Student: The target is phosphoribosylaminoimidazole-succinocarboxamide synthetase from Erysipelotrichaceae, possibly just one domain: MEEKAAHLLYFLIKDHPFVDGCKRIGMTIFLEFLNKNHHLFVNGKQIISNNTLVAITLMIAQSMPEEKETMVNLVMHFLST

The starting binder is a nanobody: QWQLVESGGGLVQAGGSLRLSCTASGFPVSTNPMGWYRQTAGNEREWVAFIDSSGFTLYADSVKGRFTISRDNAKNTVYLQMNSLKPEDTAVYYCATYSTEYDDGSPYWGQGTPVTVSS

Computed backbone of the complex, before any changes:
């Protein structure tokens, strides 16, 4: 589950070449994916804070293509609490 | 209002070292994720390093093993220690943070501090 969610976020951010300056749609789809899989909240707390998600999204957008595994592993890190 | 001020950039010979500083105003660096990015003329900004509130760090492959991000919560400052510098590291370096509960994906940027690495 974490691995699929991490690849989803990476795909949404990297494969939207026409989405300039706005990554909110990707984050919303990612959060809804986590919610539908009952993984958005752990112990009443969101598993990944909104500030962290924004940071990760920008890092993915501004990363080199060869850094894909690093970005996927970063997302998985935050999803495993 | 939130502000970030970078400093410490300059001219250095290849193989040398610099330490960049990013001092924050209006929020504590201890509770916000922070990052360093760099930009060369005609290109998009490139991610370089990341640190979160727990002290977790991550680096771009091109700088891994040479750069270290750290922070001093008492000074509300984030650092980028850059060692073994290469001409390819020549860029304007920016620190960034991210807004709180609601954000359209826009970061807060500093003004940038230029770094030139001569061969």
């Amino acid at each position: 589950m974490e691995e699929k969610a991490a690849h989803l976020l990476y795909f949404l951010i990297k494969d939207h070449p026409f989405v300039d300056g706005c990554k909110r749609i990707g984050m919303t789809i990612f959060l809804e994916f986590l919610n539908k899989n009952h993984h958005l909240f752990v112990n009443g707390k969101q598993i990944i804070s909104n500030n962290t998600l924004v940071a990760i999204t920008l890092m993915i957008a501004q990363s080199m293509p060869e850094e894909k595994e690093t970005m996927v592993n970063l997302v998985m890190h935050f999803l495993s609490t | 209002q939130w502000q970030l001020v970078e400093s410490g950039g300059g001219l250095v010979q290849a193989g040398g070292s610099l330490r960049l500083s990013c001092t924050a105003s209006g929020f504590p660096v201890s509770t916000n994720p922070m990052g360093w990015y760099r930009q060369t003329a005609g290109n998009e900004r490139e991610w370089v390093a990341f640190i979160d509130s727990s002290g977790f760090t991550l680096y771009a492959d091109s700088v891994k093993g040479r750069f270290t991000i750290s922070r001093d919560n008492a000074k509300n400052t984030v650092y980028l220690q850059m060692n073994s510098l290469k001409p390819e590291d020549t860029a304007v370096y920016y620190c960034a943070t991210y807004s709180t509960e609601y954000d359209d994906g826009s970061p807060y940027w500093g003004q940038g501090t230029p770094v030139t690495v001569s061969s």

Where do they meet?

Tutor: On a mostly helical surface. All structures and binding changes here are computed predictions, not observations. Numbering runs sequentially along each chain, without an antibody scheme.

In the binder's framework, Trp47 lies against target Met59, Gln62 and Met71, with a backbone hydrogen bond to Gln62. In CDR2, Phe50 and Phe56 cover target Met59, Leu74, His77 and Phe78. CDR1's Pro33 and CDR3's Thr100 meet target Asn51, while CDR3's Tyr98 rests on target Val54, Ala55 and Leu58.

Student: After binder mutations p.Phe56Tyr and p.Ser106Asp, does it bind more or less avidly?

Tutor: Apparently neither; predicted binding looks unchanged. Tyrosine keeps an aromatic ring against target Leu74 and His77, and CDR3 position 106 makes no lasting contact either way. The starting sequence remains our working design.

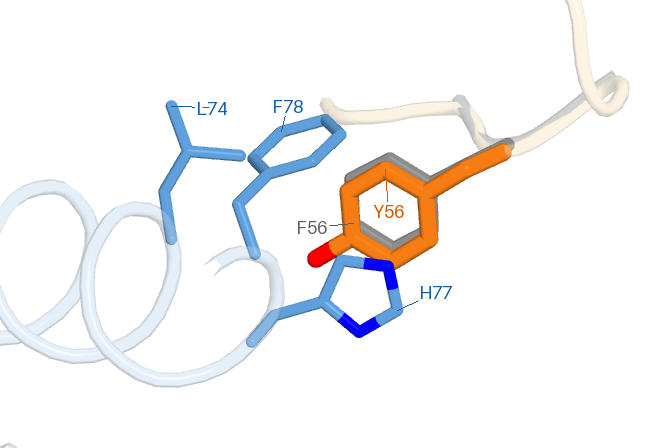
p.Phe56Tyr, old side chain gray and new orange, with target Leu74, His77 and Phe78 in blue. Only one of the repeated predictions is pictured each time, with dashes for its possible hydrogen bonds; the text follows the consensus of the predictions, so the two can differ.

Student: Give me a call on p.Ser99Val with p.Tyr102Phe: keep, cut, or indifferent?

Tutor: Indifferent; modelled binding is flat, so neither is retained. In CDR3, position 99 still only grazes target Asn51 and position 102 has no stable partner, so the added hydrophobicity seems to go unused.

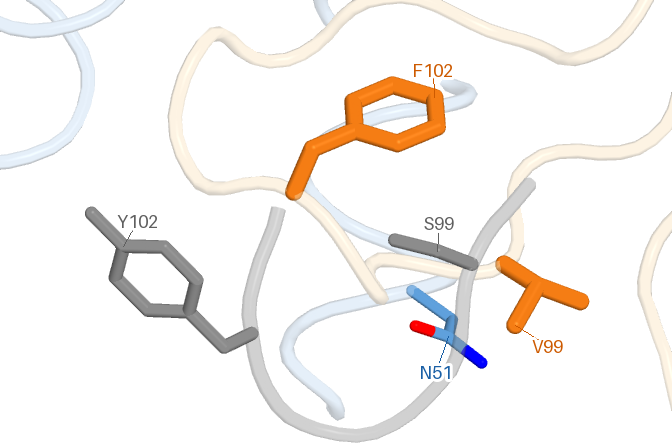
p.Ser99Val and p.Tyr102Phe with target Asn51, the old binder overlaid on the new pose.

Student: True or false: with p.Asp103Ser, the binder no longer binds as well as the working design.

Tutor: False; it is predicted to bind about as well. This CDR3 aspartate only brushes target Arg24 and Met27, and serine gives that up at little apparent cost. Asp103 stays.

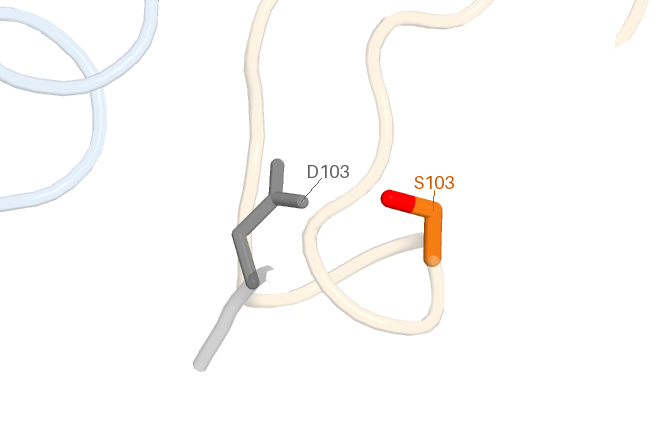
p.Asp103Ser, the old binder overlaid on the new pose.

Student: What do p.Thr31Asp and p.Phe56Tyr do to binding?

Tutor: Nothing notable; computed binding holds steady. Neither residue at CDR1 position 31 engages the target, and Tyr56 again meets target Leu74 and His77. The working design stands.

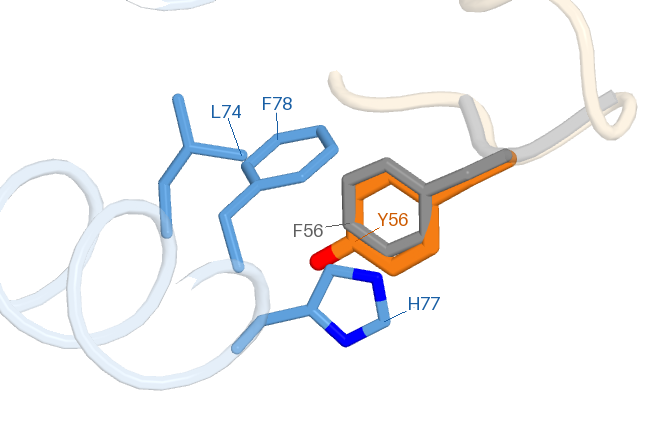
p.Phe56Tyr beside target Leu74, His77 and Phe78.

Student: What's the verdict on p.Pro33Ile with p.Phe56Tyr?

Tutor: Unfavorable: weaker predicted binding, so both are dropped. Binder Pro33 sits against target Asn51 and Ala55, but the mutant cannot be placed reliably, leaving its contacts unknown. Since Tyr56 is tolerated in earlier mutants, the branched isoleucine is the likelier cause.

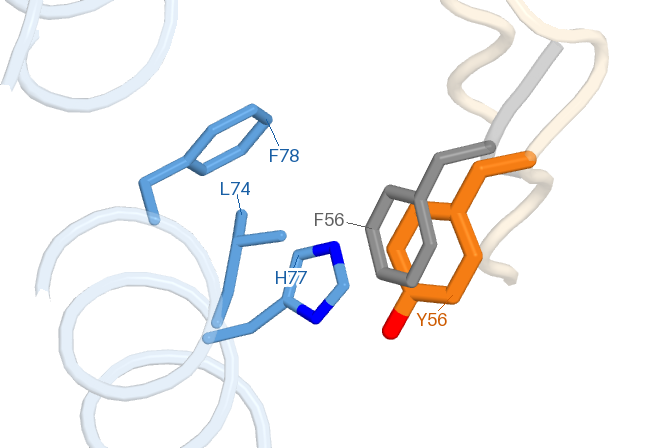
p.Phe56Tyr with target Leu74, His77 and Phe78.

Student: Is it true that p.Pro33Tyr with p.Asp104Gln would leave binding unaffected?

Tutor: No, binding is expected to drop, and we keep neither. The mutant's binding geometry is uncertain. Tyrosine may crowd proline's spot by target Asn51 and Ala55, while glutamine removes a CDR3 negative charge near target Lys23 and Arg24. Either could matter.

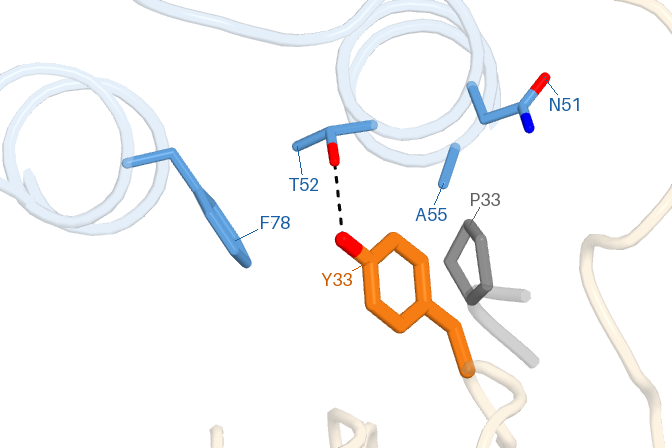
p.Pro33Tyr with target Asn51, Thr52, Ala55 and Phe78.

Student: After p.Glu101Leu, does it bind more or less avidly?

Tutor: Far less avidly, the prediction suggests, so Glu101 stays. Contacts don't explain this: the CDR3 glutamate has no steady target partner, and the mutant has no dependable placement. Perhaps its charge or polarity supports the loop's arrangement.

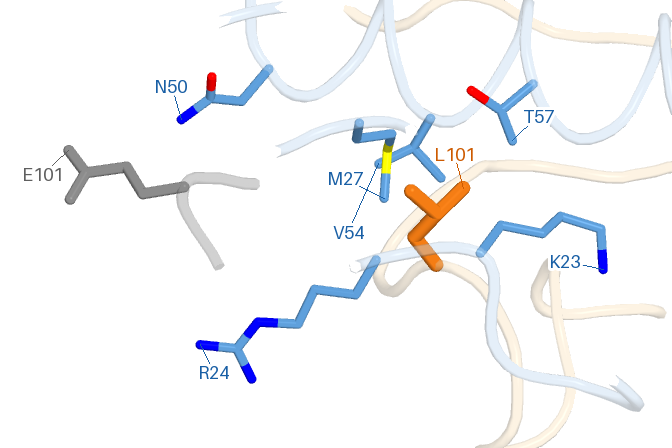
p.Glu101Leu overlaid on the earlier pose, with target Lys23, Arg24, Met27, Asn50, Val54 and Thr57.

Student: Your call on p.Pro33Asp with p.Thr100Asp: keep, cut, or indifferent?

Tutor: Keep; predicted binding improves, and this becomes the working design. Asp33 trades proline's packing for a hydrogen bond to target Thr52. Asp100 preserves the backbone hydrogen bond to target Asn51 and adds packing and a hydrogen bond with target Asn50. Short hydrogen-bond acceptors seem to suit this polar patch, though neither mutation can be credited alone.

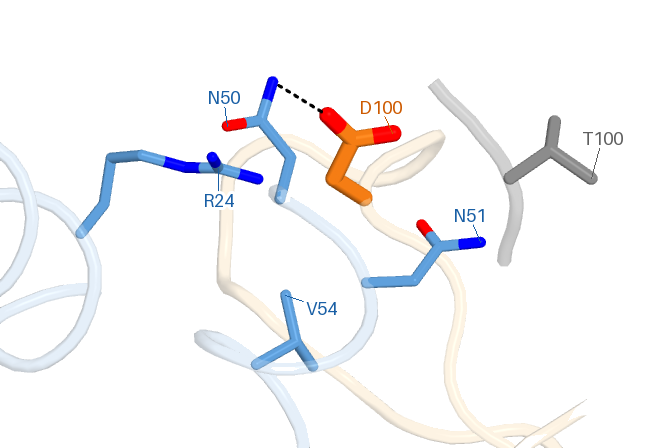
p.Thr100Asp with target Arg24, Asn50, Asn51 and Val54, the old binder overlaid on the new pose.

Student: True or false: with p.Phe56Asn and p.Ser99Leu, it no longer binds as well as the working design.

Tutor: True, modelled binding is much weaker, and both are discarded. No trustworthy complex emerges. Asparagine probably cannot replace an aromatic ring against target Leu74 and His77, but leucine, replacing a serine that skims target Asn51 and Val54, may contribute too.

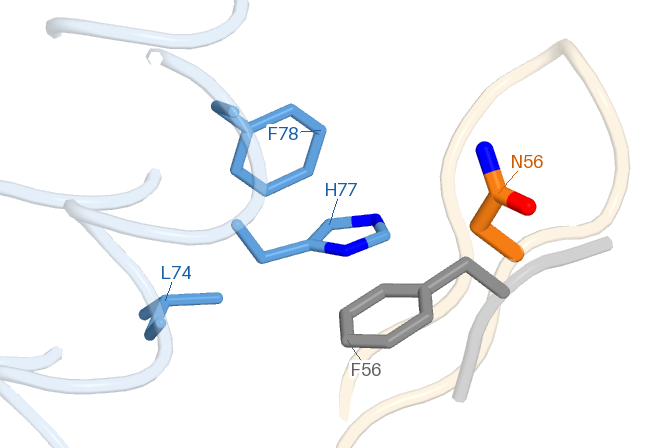
p.Phe56Asn with target Leu74, His77 and Phe78.

Student: What do p.Ser99Lys and p.Gly105Ala do to binding?

Tutor: They strengthen predicted binding, and both join the working design. Lys99, like serine, only skims target Asn51 and Val54. In CDR3, Ala105 turns glycine's glancing contacts into packing against target Met27 and Val54. Binder Asp52 also gains contact with target Phe78, and binder Asp100 with target Val54. A methyl meeting nonpolar side chains is a plausible explanation, but lysine's share is unknown.

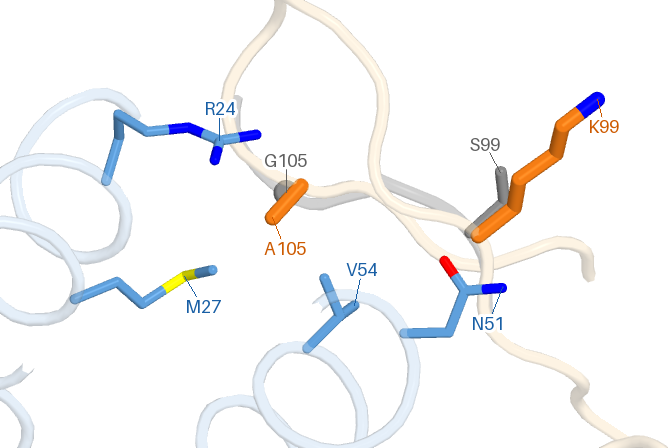
p.Ser99Lys and p.Gly105Ala with target Arg24, Met27, Asn51 and Val54.

Student: What's the verdict on p.Asp52Gly?

Tutor: Indifferent: no real computed change. Glycine loses this CDR2 position's contact with target Phe78, suggesting that an aspartate against that nonpolar ring adds little. We stay with Asp52.

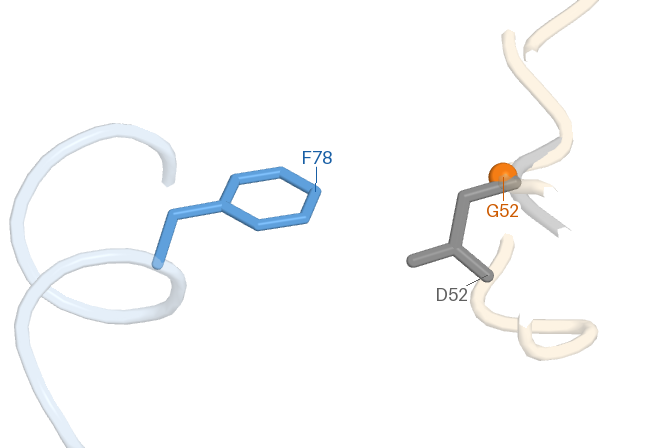
p.Asp52Gly beside target Phe78.

Student: Would p.Phe56Tyr with p.Ala105Pro leave binding unaffected?

Tutor: Yes, essentially, in the prediction. Tyr56 keeps the ring's usual partners. Pro105 retains alanine's contacts with target Met27 and Val54 and adds Arg24, without evident benefit. Neither is carried forward.

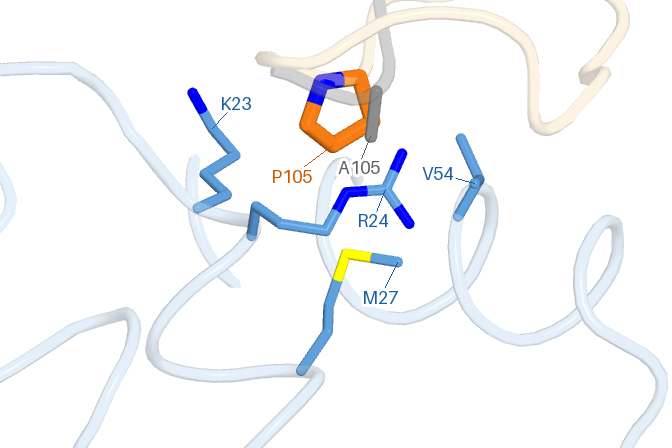
p.Ala105Pro with target Lys23, Arg24, Met27 and Val54.

Student: After p.Asp100Ile and p.Asp104Ser, is binding more or less avid?

Tutor: Far less, as modelled, so both aspartates stay. In the working design, Asp100 forms a salt bridge with target Arg24. Isoleucine still fits against target Asn50 and Val54, but loses that bridge and the backbone hydrogen bond to Asn51. Ser104 loses light contacts around target Lys23, and binder Asp52 leaves target Phe78. Removing negative charges beside a basic patch probably hurts.

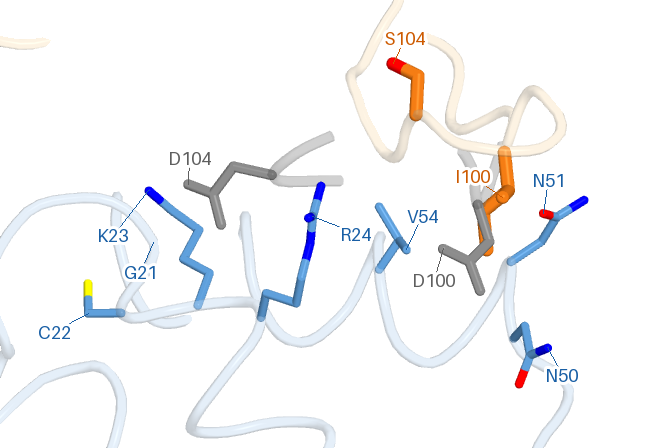
p.Asp100Ile and p.Asp104Ser with target residues including Lys23, Arg24, Asn50, Asn51 and Val54.

Student: Keep, cut, or indifferent on restoring two starting residues, p.Asp100Thr and p.Ala105Gly?

Tutor: Cut; predicted binding worsens sharply. The mutant's placement is unreliable, but threonine lacks the charge that pairs with target Arg24, and glycine lacks the methyl by target Met27 and Val54. Both losses may count.

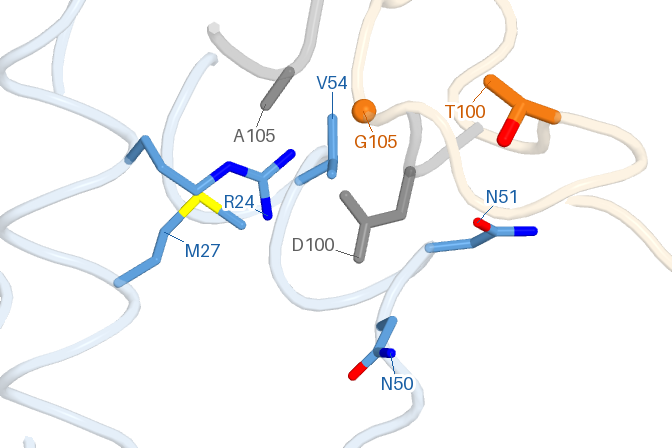
p.Asp100Thr and p.Ala105Gly overlaid on the earlier pose, with target Arg24, Met27, Asn50, Asn51 and Val54.

Student: True or false: with p.Pro107Ala, it no longer binds as well as the working design.

Tutor: False; it is predicted to bind better, so Ala107 is adopted. This CDR3 position loosens its contact with target Leu58, while binder Ala105 shifts from target Met27 and Val54 to Lys23 and Thr57. Removing proline's backbone constraint may let the loop settle more favorably.

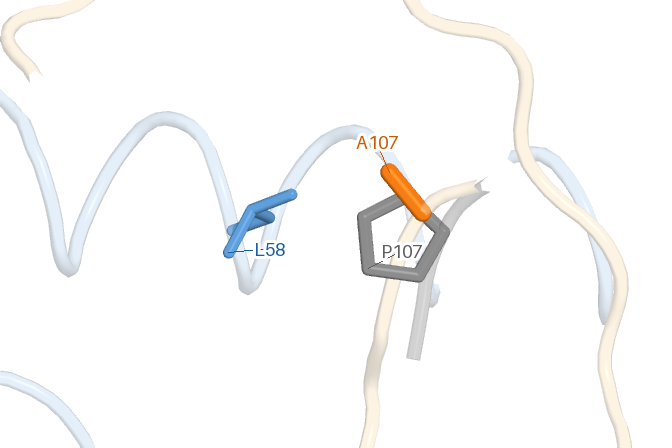
p.Pro107Ala beside target Leu58.

Student: What does p.Ala105Pro do on its own now?

Tutor: It weakens computed binding, so Ala105 stays. Proline keeps target Lys23 and exchanges Thr57 for Met27 and Val54, and binder Tyr102 reaches Met27 too. However, binder Asp100 loses its bridge to target Arg24 and its packing with Asn50, and binder Tyr37 leaves target Leu58. A mutation tolerated earlier may distort a loop whose other residues have changed.

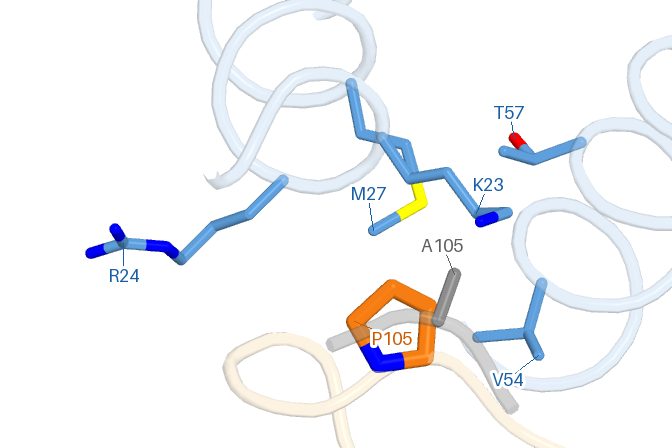
p.Ala105Pro with target Lys23, Arg24, Met27, Val54 and Thr57.

Student: What's the verdict on p.Lys99Asn with p.Ala107Ile?

Tutor: Unfavorable: much weaker predicted binding, and neither is kept. Asn99 grazes target Asn51 as lysine does. Ile107 restores packing against target Leu58, and binder Phe56 replaces Asp52 against target Phe78, but binder Asp100 loses its Arg24 bridge and Val54 contact on the target. Bulk at 107 may displace the loop, although losing lysine could also matter.

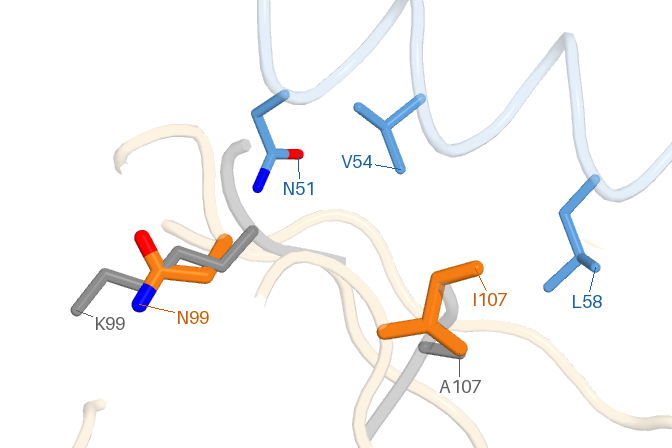
p.Lys99Asn and p.Ala107Ile with target Asn51, Val54 and Leu58.

Student: Is it true that p.Leu58Ala with p.Tyr102Gln would leave binding unaffected?

Tutor: No, binding is expected to rise, and both are kept. The binder's own Leu58, in CDR2, lies against target Thr70 and Leu74; alanine hardly reaches Leu74. Gln102 gives up tyrosine's faint contact with target Arg24. Meanwhile, binder Phe56 takes over from Asp52 against target Phe78, and binder Asp61 gains a hydrogen bond to target Thr70. Smaller side chains may let neighbors seat better, but the two mutations' effects cannot be separated.

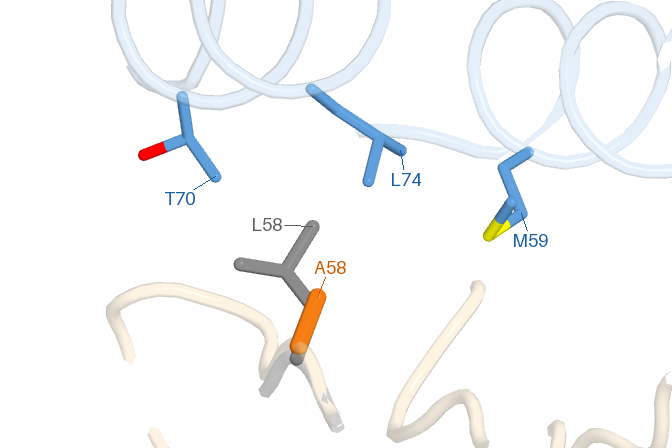
Binder p.Leu58Ala with target Met59, Thr70 and Leu74.

Student: Which design comes out best overall?

Tutor: That one, with far better predicted binding than the start and a confidently modelled interface. It carries p.Pro33Asp, p.Leu58Ala, p.Ser99Lys, p.Thr100Asp, p.Tyr102Gln, p.Gly105Ala and p.Pro107Ala.

Its sequence is: QWQLVESGGGLVQAGGSLRLSCTASGFPVSTNDMGWYRQTAGNEREWVAFIDSSGFTAYADSVKGRFTISRDNAKNTVYLQMNSLKPEDTAVYYCATYKDEQDDASAYWGQGTPVTVSS

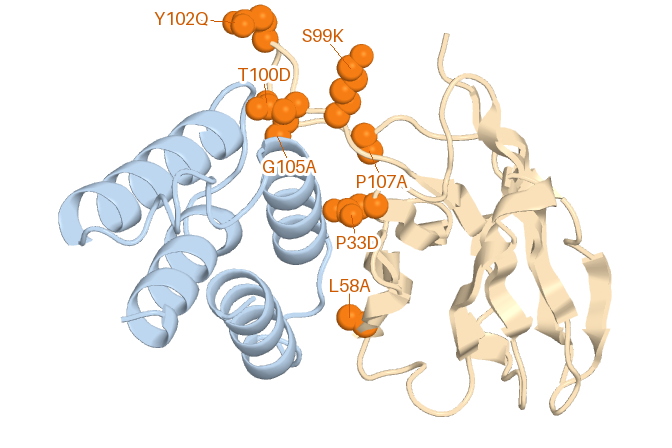
The final complex, target pale blue and binder pale orange, with side chains that differ from the start as orange spheres.

Student: So what does this target want from a binder?

Tutor: The predictions favor aromatic rings over its nonpolar helical surface: binder Trp47 and Phe50 around target Met59, binder Tyr98 on target Val54, Ala55 and Leu58, and binder Phe56 on target Leu74, His77 and Phe78. Of these, only position 56 is varied, and tyrosine appears acceptable there.

They also favor short acidic side chains at the polar and basic patches. Binder Asp33 hydrogen-bonds to target Thr52, binder Asp100 engages target Arg24, Asn50 and Asn51, and binder Asp104 ends up in a salt bridge with target Lys23. Binder Glu101 and Asp103 add backbone hydrogen bonds to target Arg24. Alanines at binder positions 58, 105 and 107 seem to let these contacts settle.

They disfavor leucine at binder position 101 and, alongside Ala107, proline at 105. Paired mutations also caution against large hydrophobic residues at 33 or 107, asparagine at 56, and removing the charges at 100 and 104. Extra local packing looks like a poor trade when it costs the salt bridge to target Arg24.